A protein surface that mixes charged side chains with exposed nonpolar ones poses a double problem: a binder must cover the nonpolar groups without stranding the charges that lie among them. The site considered here, on a TrmH family RNA methyltransferase from a Saprospiraceae bacterium, is of this kind, with arginine and lysine near isoleucine and tryptophan across helices, loops and strands. The structures and binding effects described below all come from prediction, and none has been measured.

The target sequence is: MEIKQLEHSESTNLTPTHQIVVIAENIHIPENMGMIFRICEAMGVRELIFTGVTQEKTNRKLIRAARSTIKEIPSRWVLSTQEILAELKNQGYELLGLEITNKSQDIRDLDLRKGVKVALVVGAERTGVEEKTLLALDRHTHIPMFGKNLSMNVATALSIALFEIVRQLNA

The starting binder, a 76-residue minibinder, is: NLNLDFDFDGLDDDEQMDKIKEIGQAIAKLASKEEAEEQMARLKEVGENGDYSEDVKSAFHLNLLQAAFVQEVLHQ

Computed backbone of the complex, before any changes:
């Protein structure tokens, strides 16, 4: 028997049991929006919410980056991050921010138990999560960095964070 | 009555996506919430009943979401 790459029809996807909402605050770059759609769909995110901006720029860049995932993952644009955070807290979500702060902890140390509902906030490409938003969150978390460049693309950071959170919620 | 043109015949995918964006933006700016809802329903029906590429189907979905969002902001 030879090792081969499997075709999509030959692989199986998992059914998600975790409950994760992603809030993408002030994301302006269409390619980053598209990559966020793709990782959220792949990780079984329950809903993807964009806040703080109206999308008026080139649709085609967003669509090319996201492909069919725009149709596959429940998503919406809302104006107010604060209103969404209040809504999710009332629904029993733990509100997490992906940001290096003086209060943030290593994402590996979150100790998320099965059944915990997670709302994860990621922020603007250059400026991160707004201070008002950070103040409203239950916890802040960061990806430990070992390089000299302390900047990580927001979609890349989200991908690493979601993988770890899904691992913990399914452990 | 807004005379929005929902005819996509002869357009390639890029042209279709651009036209859907223009229609969605026109709907988003409507002062009448009722007219905007009617035109969004029409745009949705057009997207569901045509033979479009996956990228163009995504364009219908995206621009309907954007129009709904802008309308909600406009009529808050």
């Amino acid at each position: 028997m030879e090792i081969k790459q499997l075709e999509h029809s030959e692989s199986t996807n998992l059914t998600p049991t975790h409950q994760i909402v992603v809030i993408a605050e002030n994301i302006h770059i269409p390619e980053n929006m598209g990559m966020i759609f793709r990782i959220c769909e792949a990780m079984g995110v329950r809903e993807l919410i964009f806040t703080g901006v109206t999308q008026e720029k080139t649709n085609r860049k967003l669509i090319r980056a996201a492909r069919s995932t725009i149709k596959e993952i429940p998503s919406r644009w809302v104006l107010s991050t604060q209103e969404i955070l209040a809504e999710l807290k009332n629904q029993g979500y733990e509100l997490l921010g992906l940001e290096i702060t003086n209060k943030s902890q290593d994402i590996r140390d979150l100790d998320l138990r099965k059944g915990v509902k997670v709302a994860l906030v990621v922020g603007a490409e250059r400026t991160g999560v707004e201070e008002k938003t950070l103040l409203a969150l239950d916890r802040h978390t960061h990806i430990p960095m070992f390089g000299k460049n302390l900047s990580m693309n927001v979609a890349t950071a989200l991908s690493i964070a979601l993988f770890e959170i899904v691992r913990q919620l399914n452990a | 009555n807004l005379n929005l043109d929902f005819d996509f015949d002869g357009l390639d995918d890029d042209e279709q996506m651009d036209k859907i964006k223009e229609i969605g933006q026109a709907i988003a700016k409507l002062a009448s919430k009722e007219e905007a809802e009617e035109q969004m329903a029409r745009l949705k029906e057009v997207g569901e009943n045509g033979d479009y590429s996956e990228d163009v189907k995504s364009a219908f979905h995206l621009n309907l979401l954007q129009a709904a969002f802008v309308q909600e902001v406009l009529h808050q």

The binder meets the target through its first and third helices. Each design makes one change to the parent, meaning the best design up to that point, and is compared with it.

The first design carries Met17Glu and is predicted to bind more weakly than the parent. In the parent, Met17 of the first helix lies against the target's Arg60 and Ile63. The glutamate variant yields no reliable bound structure, so its contacts are unknown, but a carboxylate is plausibly a poor cover for isoleucine, even with an arginine nearby.

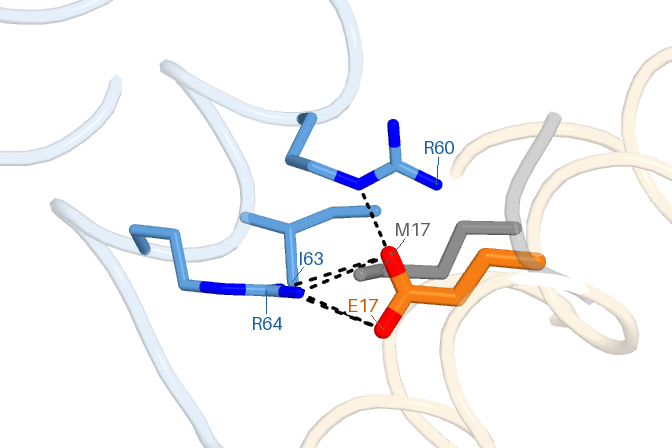
Met17Glu beside target Arg60, Ile63 and Arg64, with the old side chain in gray, the new one in orange and target residues in blue. These views use one predicted model apiece and draw its polar contacts as dashes; only those that persist from model to model count as bonds in the text.

Under Gln66Trp, the predicted affinity moves upward. Gln66, on the third helix, touches only the target's Trp77, whereas the indole keeps that contact and extends to the loop residues Gln55, Glu56 and Thr58. A broad, rigid ring appears to bridge strand and loop in a way that glutamine cannot. This design becomes the parent.

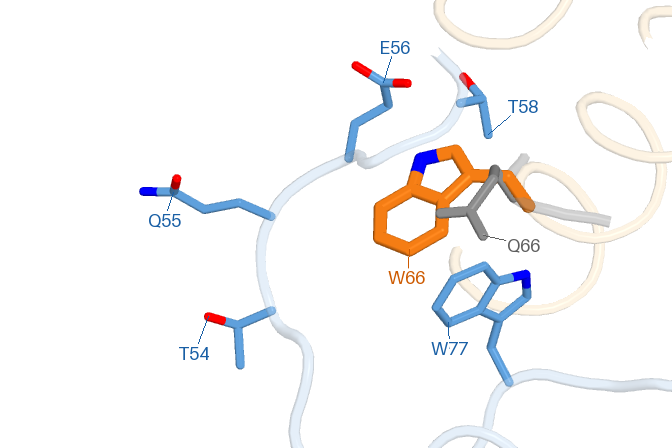
Gln66Trp with target Thr54, Gln55, Glu56, Thr58 and Trp77.

In predicted binding, the Asp55Ser variant is severely impaired. Asp55 of the third helix rests on the target's Ile63 and Arg67 and forms a salt bridge with the latter. No dependable complex emerges with serine, which is shorter and neutral and presumably cannot satisfy this basic region.

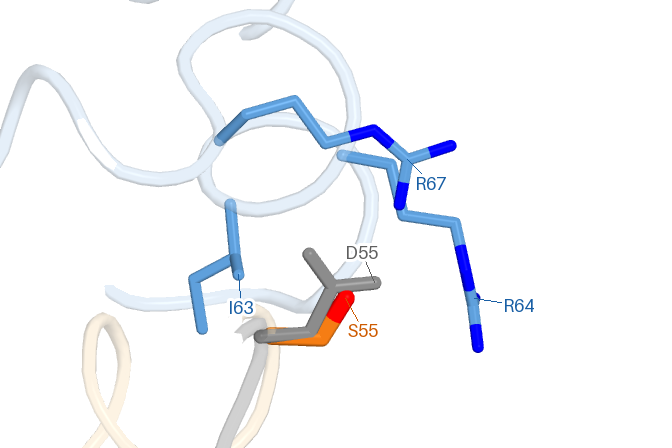
Asp55Ser laid onto the parent's pose, with target Ile63, Arg64 and Arg67.

With Trp66Lys, the binder is expected to bind far more weakly than the parent. The change removes the ring spanning the target's Trp77 and adjacent loop, and the binder can no longer be placed with confidence. Lysine might in principle pair with target Glu56, but a thin, flexible chain seems no substitute for a flat surface.

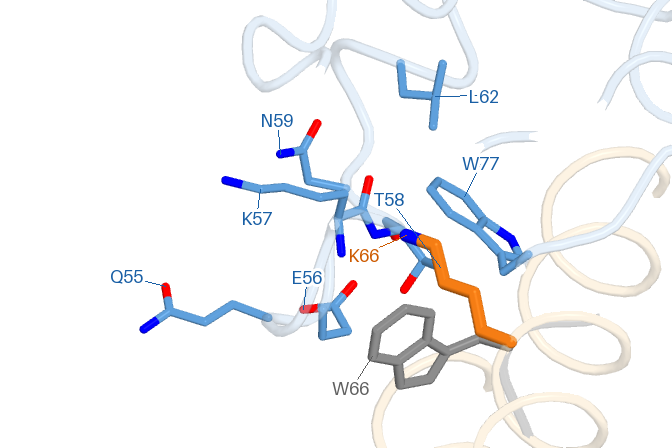
Trp66Lys laid onto the parent's pose, with target residues including Gln55, Glu56, Thr58 and Trp77.

Phe69Tyr raises the computed affinity. Phe69, on the third helix, lies against the target's Trp77, Val78 and Leu79. Tyrosine gives up Leu79 but keeps the others, and gains a hydrogen bond to the backbone of target Val53, which probably helps to fix the ring in place. Elsewhere, the binder's Asp55 gains a salt bridge with target Arg64. The change is carried forward.

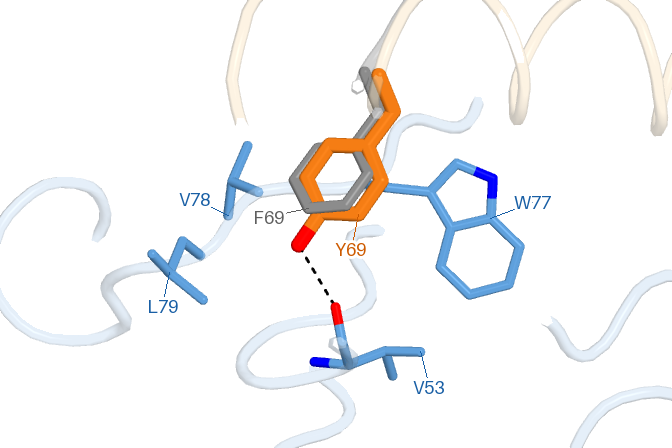
Phe69Tyr with target Val53, Trp77, Val78 and Leu79.

The Lys21Arg variant is impaired in predicted binding. Lys21 of the first helix contacts the target's Glu56 and Thr58, with a salt bridge to the glutamate. Arginine preserves these interactions and also reaches Asn59, so the contacts do not explain the loss.

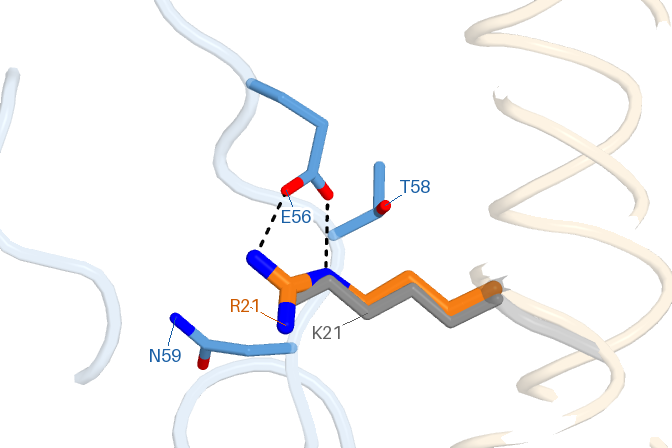
Lys21Arg with target Glu56, Thr58 and Asn59.

A design with Asp14Ser is predicted to bind much more weakly than the parent. Asp14, on the first helix, forms salt bridges with the target's Arg60 and Arg64, while serine hydrogen-bonds to Arg60 alone. The binder's Asp55 also loses its bridge to Arg64, and its Met17 leaves target Ile63. Serine may be too short to hold both arginines, loosening the surrounding patch.

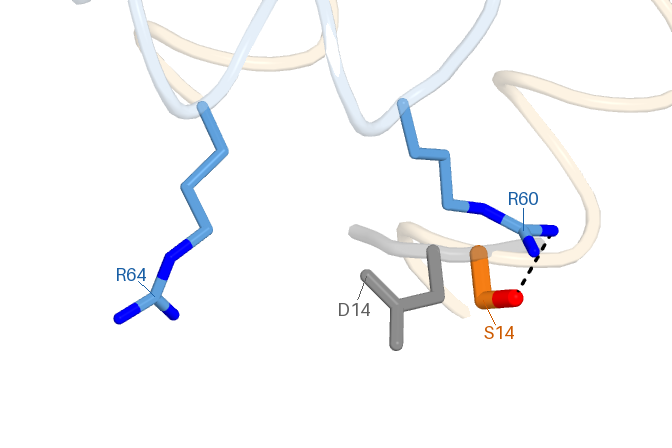
Asp14Ser with target Arg60 and Arg64.

Under Lys21Gln, the modelled affinity hardly moves. Glutamine forfeits the salt bridge to the target's Glu56, instead hydrogen-bonding to the backbone of Thr58 and touching Asn59. Either the new contacts compensate or the exposed ion pair contributes little. The parent keeps its lysine.

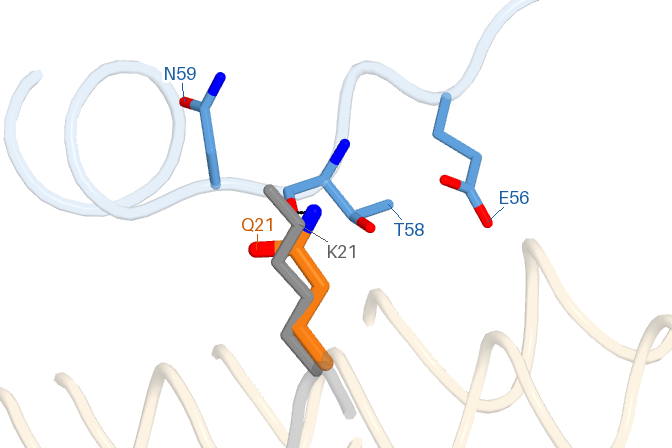
Lys21Gln with target Glu56, Thr58 and Asn59.

Predicted binding of the Tyr69Leu variant is greatly impaired, and no trustworthy bound structure is obtained. Leucine can offer neither a hydrogen bond to the target's Val53 nor an aromatic face to its Trp77 and Val78. Since phenylalanine supports a complex without a hydroxyl, the ring itself probably matters, beyond simple hydrophobicity.

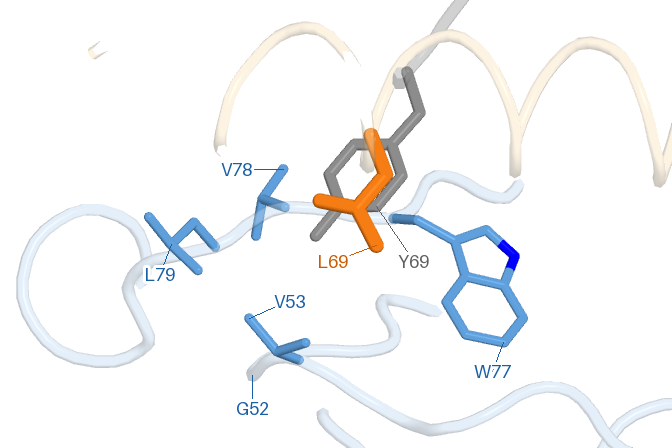
Tyr69Leu with target Gly52, Val53, Trp77, Val78 and Leu79.

With Asp55Tyr, the binder is computed to bind more weakly than the parent. Tyrosine lies against the target's Ile63 and Arg64 but sacrifices the salt bridges to Arg64 and Arg67, and the binder's Asp14 loses its own bridge to Arg64. Taken with the serine result, this suggests that the position prefers a negative charge, for which bulk only partly compensates.

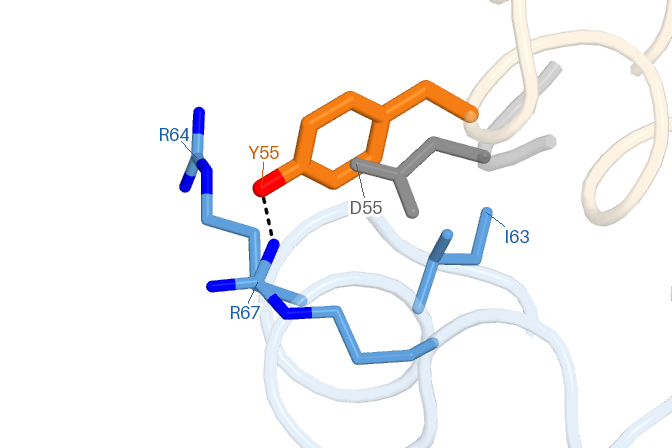
Asp55Tyr with target Ile63, Arg64 and Arg67.

Under Leu65Gln, the expected affinity rises. Leu65 of the third helix only grazes the target's Ser75 and Trp77, whereas glutamine hydrogen-bonds to both the backbone and the side chain of Ser75. An amide seems better suited to this polar stretch of strand than a hydrocarbon that covers little. This design is the new parent.

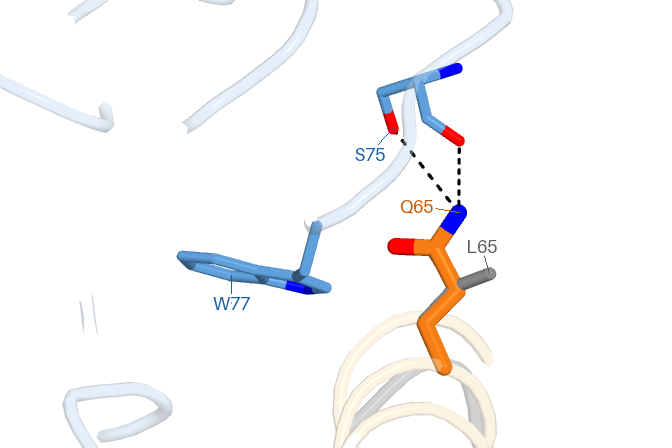
Leu65Gln with target Ser75 and Trp77.

The Met17Lys variant is strongly impaired in predicted binding and has no well-defined bound arrangement. Lysine resembles methionine in length, but it would bring a positive charge to the target's Arg60 and Ile63. Repulsion from the arginine may add to the cost of placing any charge against the isoleucine.

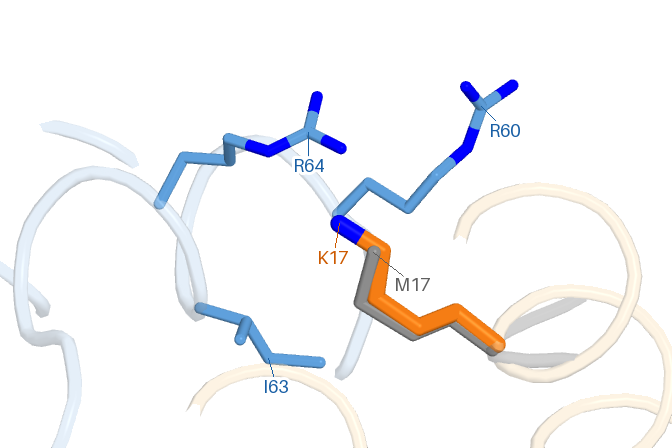
Met17Lys laid onto the parent's pose, with target Arg60, Ile63 and Arg64.

A design with Ser58Asp is predicted to bind more strongly than the parent. Ser58, on the third helix, hydrogen-bonds to the backbone of the target's Arg67 and touches Ile70. Aspartate instead bonds to the backbone of Thr69, Ile70 and Lys71 and forms a salt bridge with Lys71. A carboxylate suits the backbone NH groups where a loop enters a helix, and this apparently outweighs the loss of the bridge from binder Asp55 to target Arg67. The change is retained.

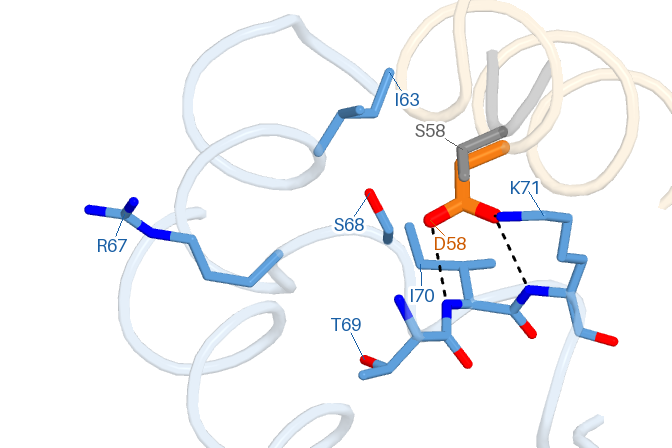
Ser58Asp with target residues including Arg67, Ser68, Thr69, Ile70 and Lys71.

Met17Asp lowers the modelled affinity. Aspartate still touches the target's Arg60, without forming a salt bridge, and no longer reaches Ile63. Glutamate, lysine and aspartate all fall short of methionine, which points to a need for nonpolar contact here rather than for either charge.

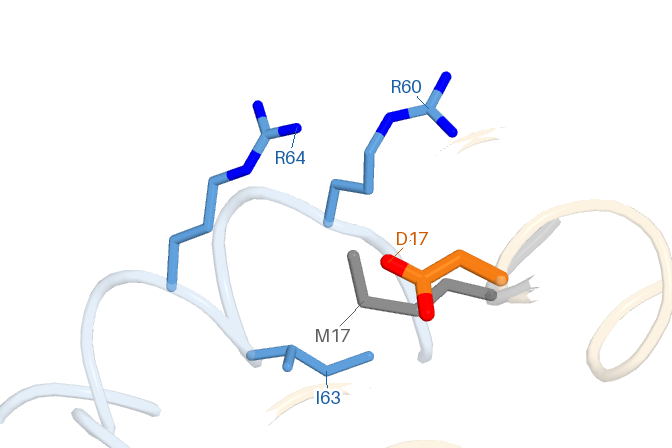
Met17Asp with target Arg60, Ile63 and Arg64.

In predicted binding, the Asp14Asn variant is essentially unchanged. Asparagine replaces the salt bridges to the target's Arg60 and Arg64 with hydrogen bonds to the same residues. Set beside serine, which engages only Arg60, this implies that reaching both arginines matters more than formal charge. Aspartate stays in the parent.

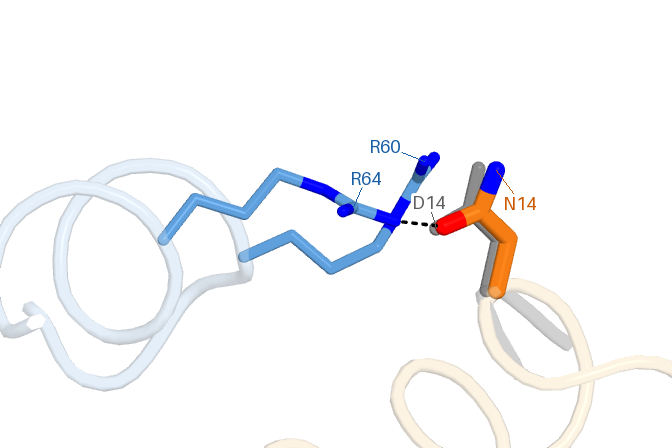
Asp14Asn with target Arg60 and Arg64.

With Trp66Gln, which restores the starting residue, the binder is expected to bind far more weakly than the parent. The tryptophan by now covers the target's Val53, Thr54, Gln55, Glu56, Thr58 and Trp77, and glutamine retains only Trp77. The binder's Lys21 also loses its contact with Glu56. The intervening changes evidently do not replace the indole's hold on this loop.

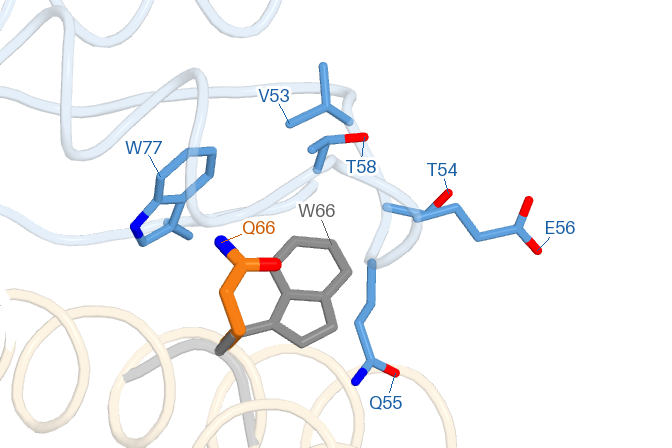
Trp66Gln with target Val53, Thr54, Gln55, Glu56, Thr58 and Trp77.

Under Leu62Asp, the predicted affinity falls sharply, and no credible complex is found. The binder's Leu62, on the third helix, sits among the target's Phe37, Thr58, Leu62, Ile63, Ile70 and Trp77. A carboxylate in this largely nonpolar pocket would have to shed its water without gaining a countercharge, which is the likely penalty.

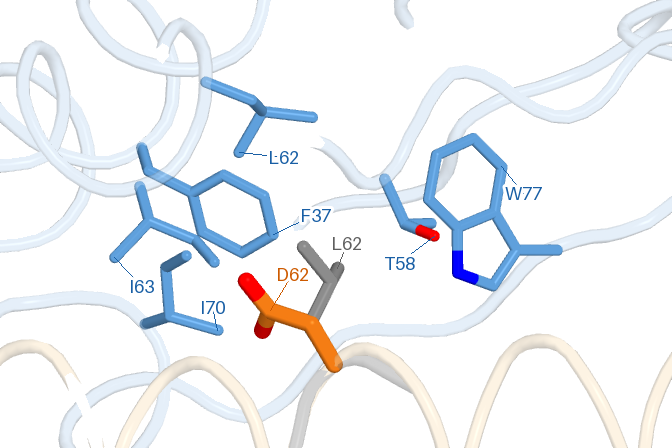
Leu62Asp laid onto the parent's pose, with target Phe37, Thr58, Leu62, Ile63, Ile70 and Trp77.

The Lys21Thr variant is about unchanged in predicted binding, and the parent stands. Threonine loses the salt bridge to the target's Glu56 and only brushes Thr58 and Asn59, while several other contacts shift. As with glutamine, the ion pair appears dispensable, although the weaker result with arginine shows that not every residue is accommodated.

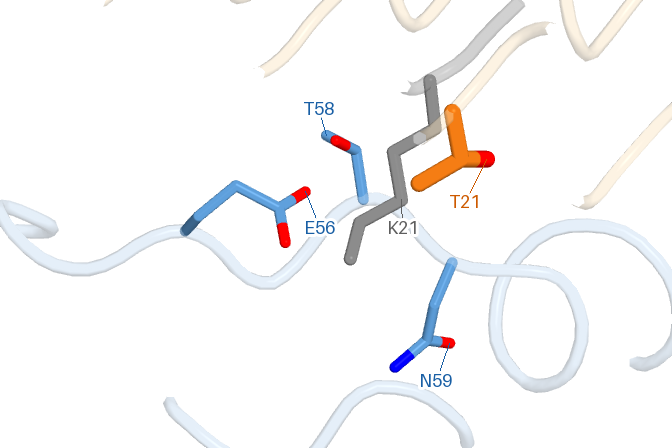
Lys21Thr with target Glu56, Thr58 and Asn59.

The best design overall combines Ser58Asp/Leu65Gln/Gln66Trp/Phe69Tyr, all on the third helix. Its interface is modelled with confidence, and it is predicted to bind far more strongly than the starting binder.

Its sequence is: NLNLDFDFDGLDDDEQMDKIKEIGQAIAKLASKEEAEEQMARLKEVGENGDYSEDVKDAFHLNLQWAAYVQEVLHQ

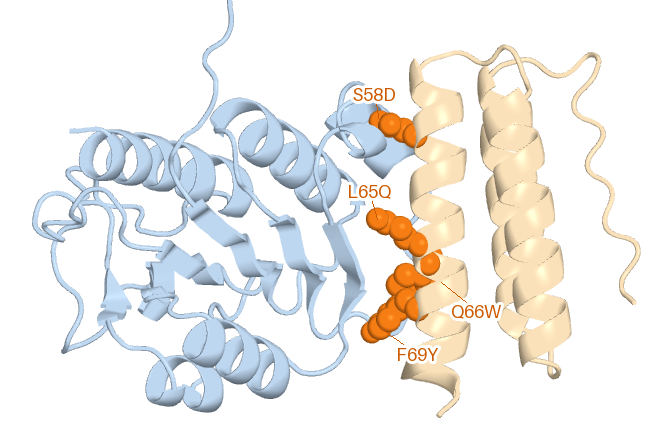
The whole final complex, with the target in pale blue, the binder in pale orange and the side chains that differ from the start as orange spheres.

For this target, the predictions favor a nonpolar and aromatic center bordered by well-placed polar groups. The center comprises leucine at binder position 62 in the hydrophobic pocket, tryptophan at 66 between the target's Trp77 and the neighboring loop, and an aromatic ring at 69, preferably tyrosine, which bonds to the target's Val53 backbone. Methionine at 17 adds nonpolar cover for target Ile63.

At the border, they favor aspartate at binder position 58 for the backbone of target Thr69 to Lys71, aspartate at 55 beside target Arg64, and glutamine at 65 for target Ser75. Position 14 needs a side chain that engages both target Arg60 and Arg64, and either aspartate or asparagine serves. Position 21 accepts lysine, glutamine or threonine, though arginine is disfavored. The changes to avoid are those that put a charge at 17 or 62, remove the ring at 66 or 69, shorten 14 to serine, or replace the carboxylate at 55, even where the target's basic surroundings make a substitution look reasonable.